How does a small protein hold on to a surface where greasy side chains lie interleaved with charged ones? Covering the hydrocarbon is favorable, but any charge stripped of its water needs a new partner. That was the problem posed by our target, a bacterial DUF1893 domain-containing protein.

Target sequence: MRHTLELYHGEDLLFCSDGKWLYPLFELEKYLEKPGLEKGDLLVKDKIIGRAAALILVHLGIRNVRAGVLSKPGKDVLLNHGVTYSFEKLVERILCRTEKMLQNEINPEAGYKTINDLIHQNENK

Starting binder, a minibinder of 64 residues: NDEDEIRARVYVRTNDDGDLVVVIVVYPPDEGYMNEVYDIIMAVDDYFAQSDEEYKYEVEIYLL

The predicted pose of the binder on its target:
């Protein structure tokens, strides 16, 4: 895939981002505020999906996901919330600071809030 | 030149079931390097896919 994150309706590319870290998901959030979008019909392709990305995607109402790399914690989130998913490669874990912060988090709204608060903290600095 | 350099070290161990575990440790521990992490994972996967035998292996990634 050419971009870090891509949004499709069928074969039509509606949105894409080459942003770093989790920022593409928040760019996607702003895009999804547009009226008339059927979120259940949309497919998100993301290069790397861990627990944090999965929780945010569920919060955004995305029901179809294609991962480049999917971690097992990310898969558990998608599966537990009934999201249709596929992947190129499944990995046991991706351990980094945000994944540690959310290592026991199962609630999409709490996960989203934690990361959203962190991002706004960085913007104020 | 060295200011943006990342390093990756790849290790192999076995788990309790006897399967290979490929451990990728990325330095510096910066989540902004996930595109590079993706490329490393896919290169490792391509390496094992070229084997004459089907290896069952797991992957763990650390940015610590």
């Amino acid at each position: 895939m050419r971009h870090t994150l891509e949004l499709y309706h069928g074969e039509d590319l509606l949105f894409c981002s080459d942003g770093k870290w989790l920022y593409p998901l928040f760019e996607l959030e702003k895009y999804l505020e547009k009226p008339g979008l059927e979120k259940g019909d949309l497919l998100v392709k993301d290069k790397i999906i861990g627990r944090a990305a999965a929780l945010i995607l569920v919060h955004l109402g995305i029901r179809n996901v294609r991962a480049g790399v999917l971690s097992k914690p990310g898969k558990d989130v998608l599966l537990n919330h009934g999201v249709t998913y596929s992947f190129e490669k499944l990995v046991e874990r991706i351990l980094c600071r945000t994944e540690k912060m959310l290592q026991n988090e199962i609630n999409p709204e709490a996960g989203y809030k934690t990361i959203n608060d962190l991002i706004h903290q960085n913007e104020n600095k | 030149n060295d200011e943006d350099e990342i390093r990756a070290r790849v290790y192999v161990r076995t788990n309790d079931d006897g399967d290979l575990v490929v451990v990728i440790v990325v330095y510096p521990p910066d989540e902004g390097y996930m595109n590079e992490v993706y490329d490393i994972i896919m290169a490792v996967d391509d390496y094992f896919a070229q084997s004459d035998e089907e290896y069952k292996y797991e992957v763990e990634i650390y940015l610590l």

Everything you will hear about structures and outcomes was computed, and none of it was measured at the bench.

At the start, the binder's helix lay against the target's Ile48, Val69 and Lys89, while its third strand paired with the target's backbone from Glu92 to Leu95. Each design was built on the current lead and compared with it, and swaps were kept only when the lead changed.

## Design 1: positions 34 and 37

Met34→Ile with Val37→Arg came out behind in the prediction. Both original helix residues had rested against the target's Ile48, and the variant could not be placed reliably. Arginine may suit that greasy spot poorly, but the swaps were not separated.

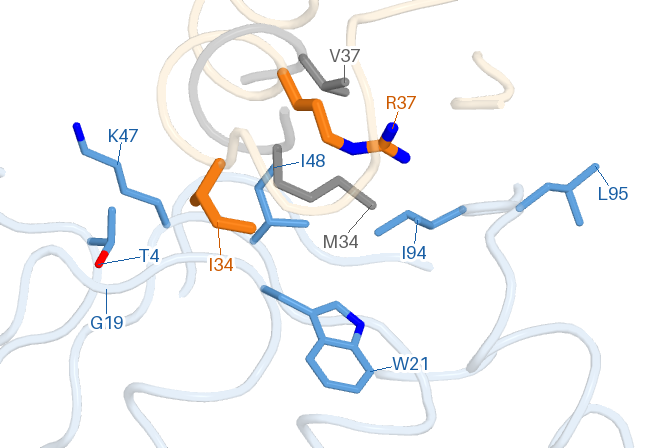
Met34→Ile and Val37→Arg near the target's Trp21, Lys47 and Ile48, with old side chains gray, new ones orange and target residues blue. Throughout, dashed lines are the polar contacts of just the one model drawn; only those that persist from model to model count as bonds in the text.

## Design 2: positions 42 and 61

With Met42→Arg and Ile61→Asp, predicted affinity decreased. Met42, in the helix, had only grazed the target, whereas Ile61, in the strand, had nestled against its Val91 and Ile94. Burying an aspartate there could be costly, though the variant's position was too uncertain to tell.

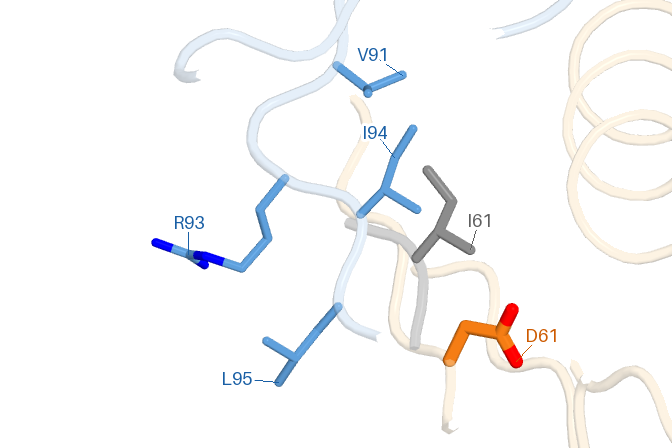
Ile61→Asp near the target's Val91 and Ile94, with the variant laid onto the earlier pose.

## Design 3: positions 38 and 64

Tyr38→Met and Leu64→Met gave what was expected to be a weaker binder. No trustworthy complex emerged. Tyr38, in the helix, had touched the target's Lys47, Ile48, Gly68 and Val69 and hydrogen-bonded to Glu88. Methionine offers neither ring nor hydroxyl, though the other swap may also have contributed.

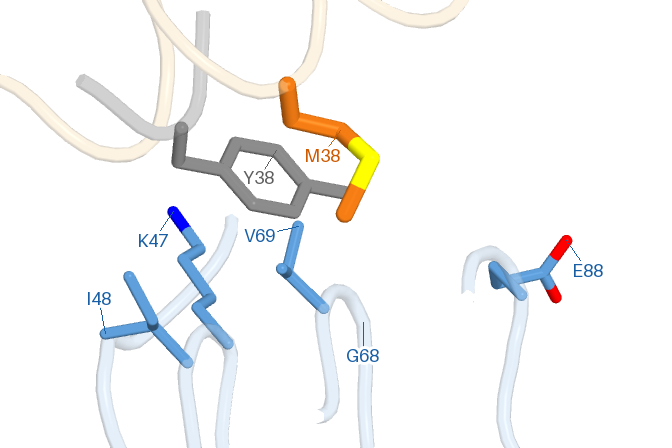
Tyr38→Met among the target's Lys47, Ile48, Val69 and Glu88.

## Design 4: position 64

Leu64→His alone lowered predicted affinity. This terminal leucine had leaned on the target's Leu95. Polar histidine may be a poorer partner, but the model found no dependable arrangement to inspect.

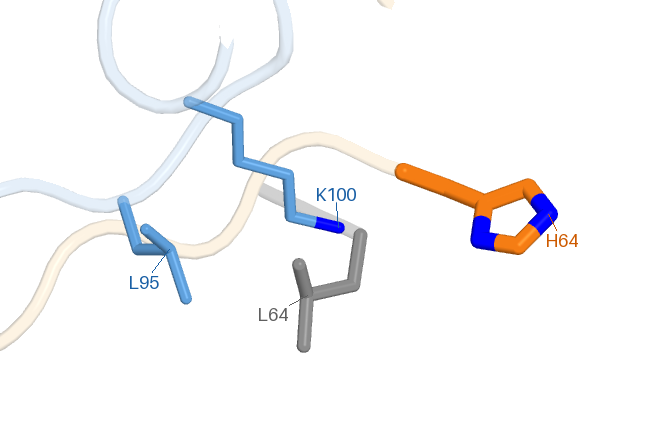
Leu64→His near the target's Leu95 and Lys100, with the variant laid onto the earlier pose.

## Design 5: position 57

Tyr57→Gln came out ahead in the prediction and became the current lead. The tyrosine, in the third strand, had hydrogen-bonded to the target's Lys89. Glutamine instead lay against Lys89 and Val91, and as the binder shifted, it took over the backbone bond to the target's Glu92 from the binder's Val59.

The strand had apparently slid by two residues, easing a repulsion between the binder's Glu58 and Glu92. The binder's Glu31 and Asn35 also gained hydrogen bonds to the target's Trp21 and Asp18, respectively, so the benefit probably came from the new alignment as a whole.

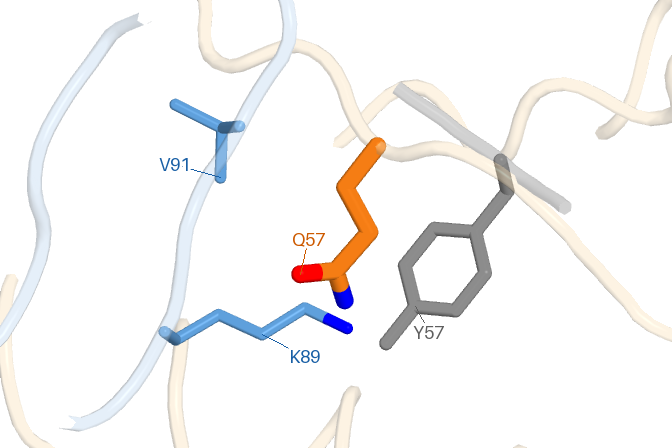
Tyr57→Gln near the target's Lys89 and Val91, with the old binder laid onto the new pose.

## Design 6: positions 38 and 57

Predicted affinity fell with Tyr38→Ala and Gln57→Tyr. Alanine still touched the target's Lys47 and Ile48 but lost Gly68, Val69 and Glu88. The binder shifted again, and Tyr57 traded the Glu92 backbone bond for a hydrogen bond to Lys89. Either loss could have mattered.

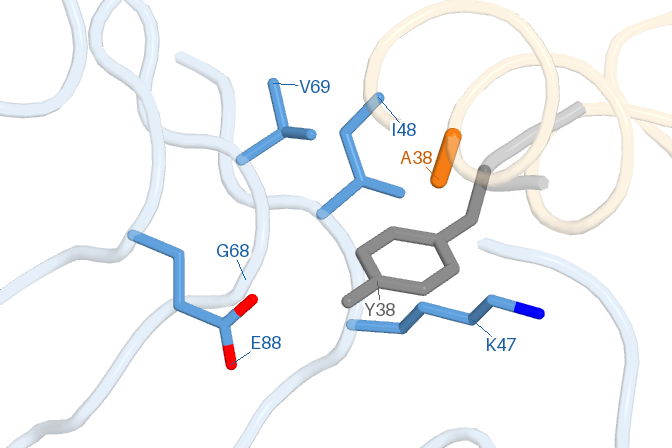
Tyr38→Ala among the target's Lys47, Ile48, Val69 and Glu88.

## Design 7: position 45

Asp45→Ile was expected to be a stronger binder and took over as the current lead. This helix position gave up a salt bridge to the target's Lys89 but stayed against its side chain, while the binder's neighboring Asp46 picked up the bridge. Lysine has a hydrocarbon stem and a charged tip, and plausibly each now had a suitable partner.

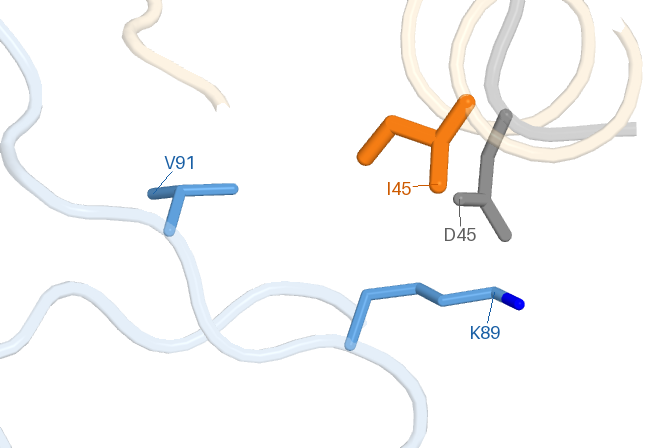
Asp45→Ile beside the target's Lys89 and Val91.

## Design 8: position 48

Phe48→Tyr came out far behind in the prediction. This helix residue of the binder had no lasting contact with the target, and the variant could not be docked convincingly. The contacts don't explain it; perhaps the hydroxyl disturbed the binder's own fold.

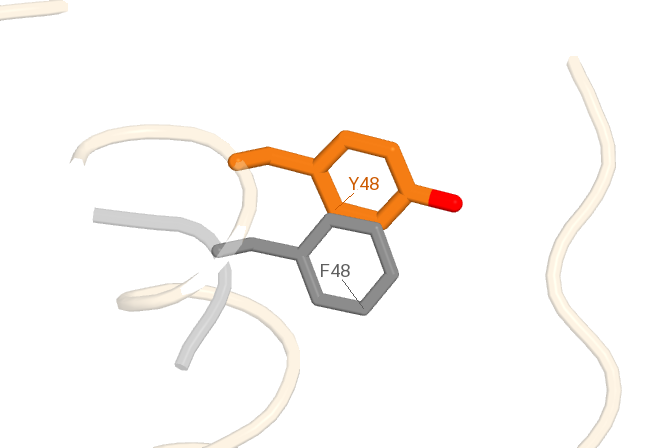
Phe48→Tyr, with the variant laid onto the earlier pose and no target residue close enough to draw.

## Design 9: position 57

Gln57→Tyr on its own sharply decreased predicted affinity. Glutamine had held the target's Val91 and the backbone of Glu92, whereas tyrosine merely brushed Lys89. The binder's Asp46 lost its salt bridge, and its Glu58 again approached the target's Glu92. In this setting, the ring seemed to upset the strand's alignment.

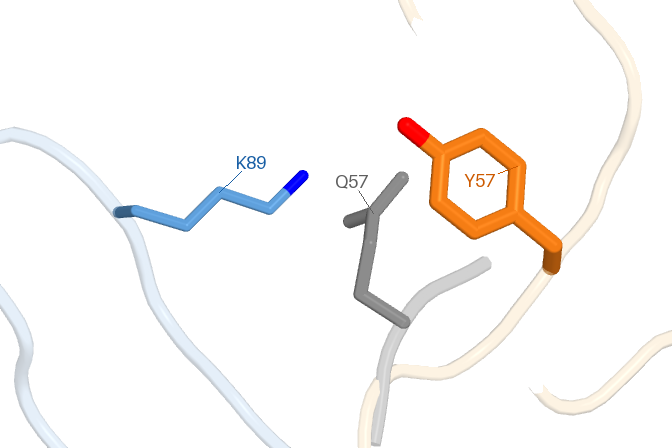
Gln57→Tyr near the target's Lys89, with the old binder laid onto the new pose.

## Design 10: position 58

Glu58→Lys was expected to be a much weaker binder. The glutamate, in the third strand, had formed a salt bridge with the target's Arg93. Reversing the charge presumably turned attraction into repulsion, although the variant's placement was unreliable.

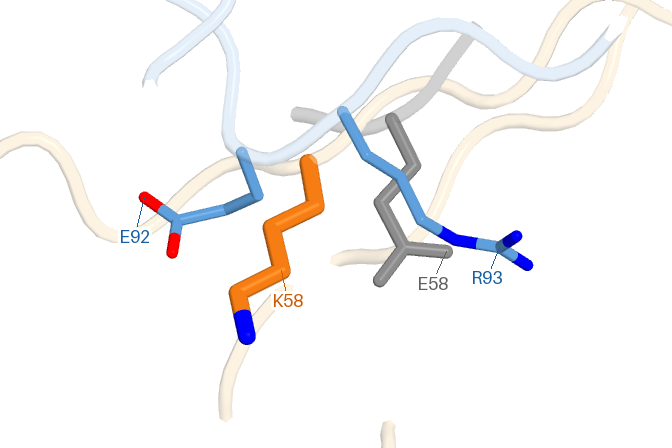
Glu58→Lys near the target's Glu92 and Arg93, with the variant laid onto the earlier pose.

## Design 11: positions 22 and 57

Val22→Ala with Gln57→Tyr increased predicted affinity, and both swaps entered the current lead. This time tyrosine kept the Val91 contact and the Glu92 backbone bond that glutamine had made with the target.

Compare design 9, which differed only at position 22. That residue, in the binder's second strand, made no steady target contact as valine or alanine, so its effect was probably indirect. The smaller side chain may have left room within the binder for the tyrosine to settle.

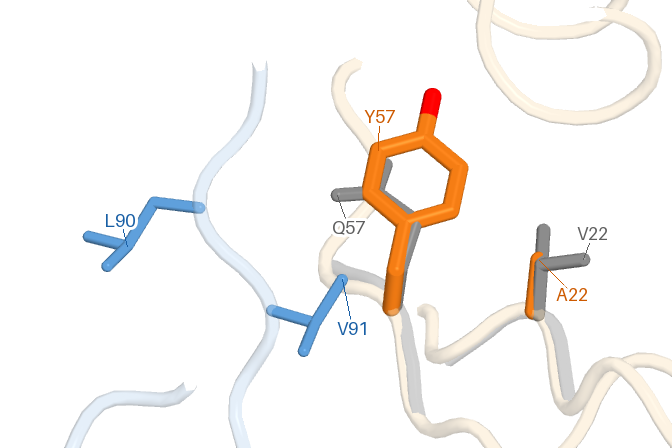
Gln57→Tyr and Val22→Ala, with the target's Leu90 and Val91.

## Design 12: position 61

Ile61→Met came out behind in the prediction. By now, isoleucine sat against the target's Trp21. Methionine preserved the backbone bond to Leu95 but touched Cys96 instead, suggesting that the compact, branched shape fitted better beside the tryptophan.

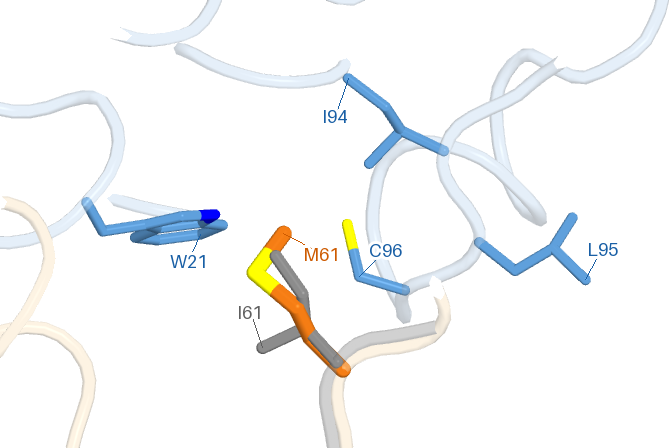
Ile61→Met among the target's Trp21, Leu95 and Cys96.

## Design 13: position 38

Predicted affinity dropped steeply with Tyr38→Gln. Glutamine stayed near the target's Lys47 and Ile48 and hydrogen-bonded to the Lys47 backbone, but lost Gly68, Val69 and Glu88. The binder's Asn35 also let go of Thr4 and Asp18. One new bond apparently could not replace the ring's coverage and the hydroxyl's reach.

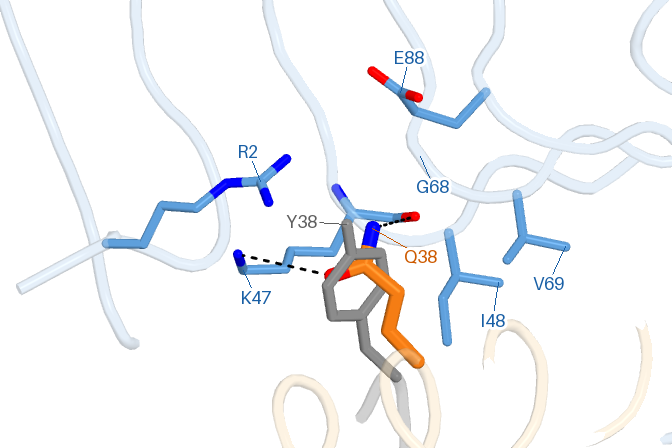
Tyr38→Gln among the target's Lys47, Ile48, Val69 and Glu88.

## Design 14: position 58

Glu58→Leu landed far behind in the prediction. Leucine still touched the target's Glu92 but lost Arg93, and the binder's Asp46 lost its bridge to Lys89. Since an uncharged residue also fared badly, the glutamate's attraction to Arg93 probably mattered in itself.

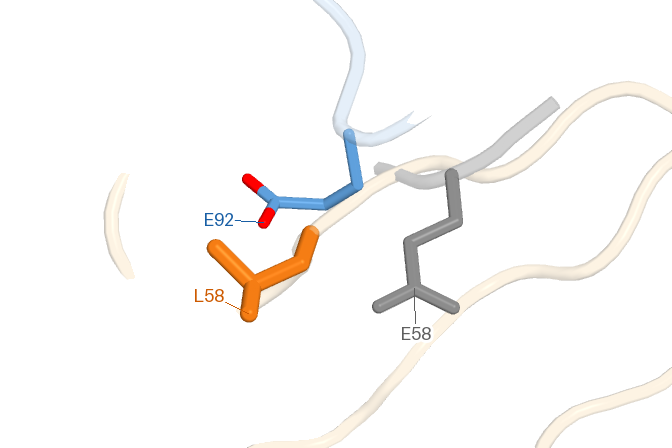
Glu58→Leu beside the target's Glu92, with the old binder laid onto the new pose.

## Design 15: positions 38 and 60

Tyr38→Trp plus Glu60→Lys yielded an expected weaker binder. Tryptophan bonded to the target's Lys47 backbone but, despite its size, missed Gly68, Val69 and Glu88. In the strand, Lys60 kept touching Leu95 but forfeited the glutamate's salt bridge to Arg93. Both were plausible costs.

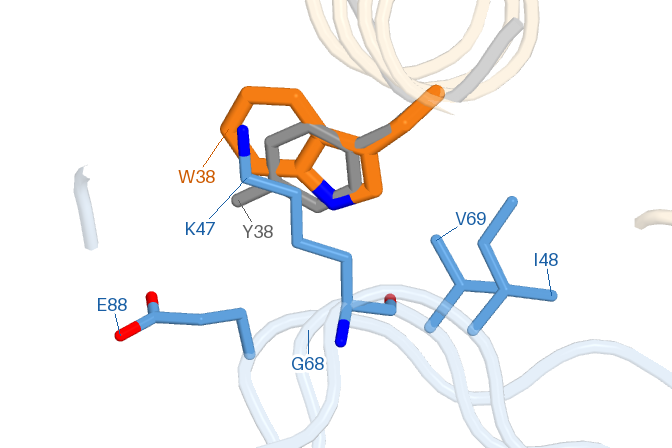
Tyr38→Trp among the target's Lys47, Ile48, Val69 and Glu88.

## Design 16: positions 38 and 61

For Tyr38→Trp with Ile61→Gly, predicted affinity decreased greatly. Tryptophan missed the same target residues as before. Glycine retained the Leu95 backbone bond but had no side chain to offer Trp21, and the binder's Glu31 and Asn35 lost hydrogen bonds. The damage could not be assigned to one swap.

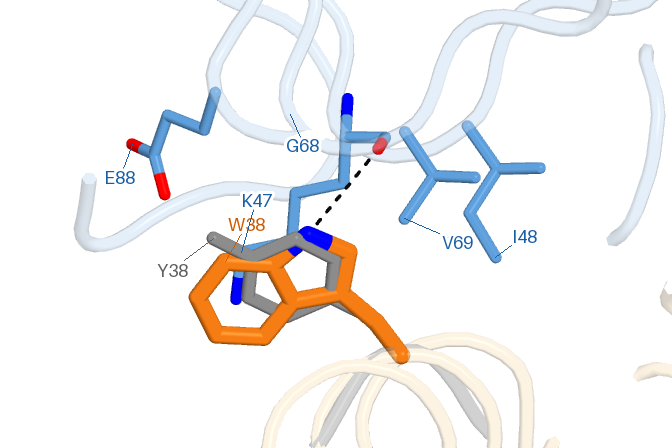
Tyr38→Trp with the target's Lys47, Ile48, Gly68, Val69 and Glu88.

## Design 17: position 42

Met42→Ala left predicted affinity about unchanged, and the current lead stayed. Methionine had lain against the target's Glu88 and Lys89, while alanine only skimmed Lys89. Those helix contacts seemed to be worth little.

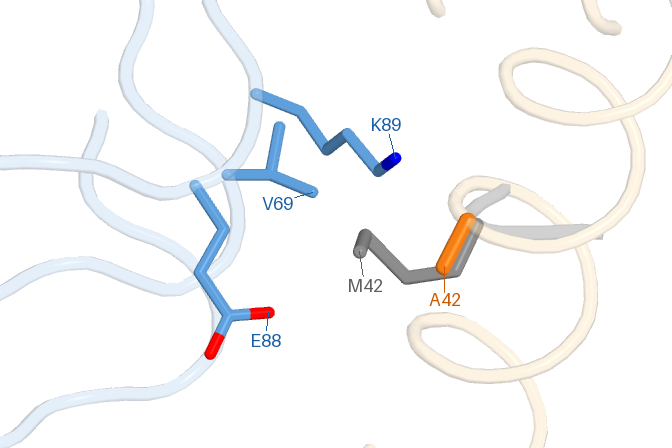
Met42→Ala near the target's Val69, Glu88 and Lys89.

## Design 18: positions 58 and 61

Glu58→Gln with Ile61→Tyr was expected to be a weaker binder. The target's Arg93 lost its salt bridges to both positions 58 and 60, and tyrosine, like methionine earlier, touched Cys96 instead of Trp21. Either change could account for the decline.

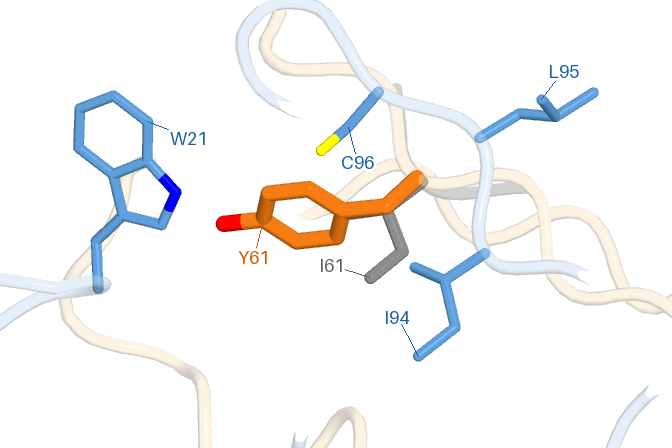
Ile61→Tyr among the target's Trp21, Leu95 and Cys96.

## What this target wants

The best overall was design 11, which came out far ahead of the start in the prediction, with a confidently modelled interface. It differed only by Val22→Ala and Asp45→Ile, since position 57 had returned to tyrosine.

Final binder: NDEDEIRARVYVRTNDDGDLVAVIVVYPPDEGYMNEVYDIIMAVIDYFAQSDEEYKYEVEIYLL

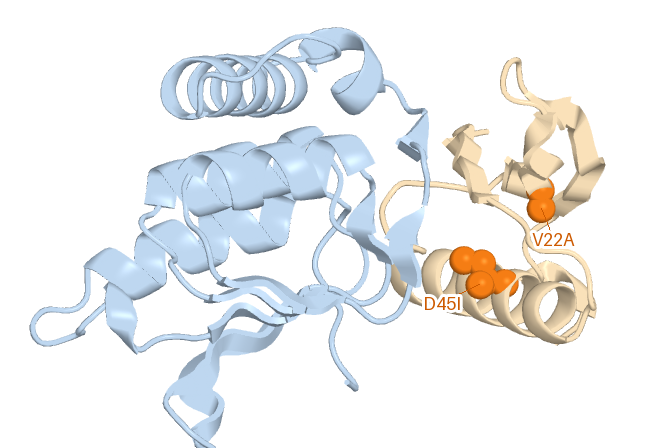
The whole final complex, with the target pale blue, the binder pale orange and side chains that differ from the start as orange spheres.

Along the binder's helix, the predictions favor tyrosine at 38, spanning the target's Ile48 and Val69 while bonding to Glu88. They also favor hydrophobic Ile45 and acidic Asp46 sharing the target's Lys89. Position 42 tolerated trimming to alanine.

Along the strand, they favor backbone pairing with the target's Glu92, Arg93 and Leu95, with branched Ile61 against Trp21. Position 58 should be acidic to meet Arg93, and probably 60 too, though it was never changed alone. Position 57 can hold glutamine, or tyrosine when accompanied by Ala22.

The predictions argue against replacing Tyr38 or Ile61, removing the charge at 58, or adding a hydroxyl to Phe48. Above all, they favor keeping helix and strand seated together, something even residues away from the target appeared to influence.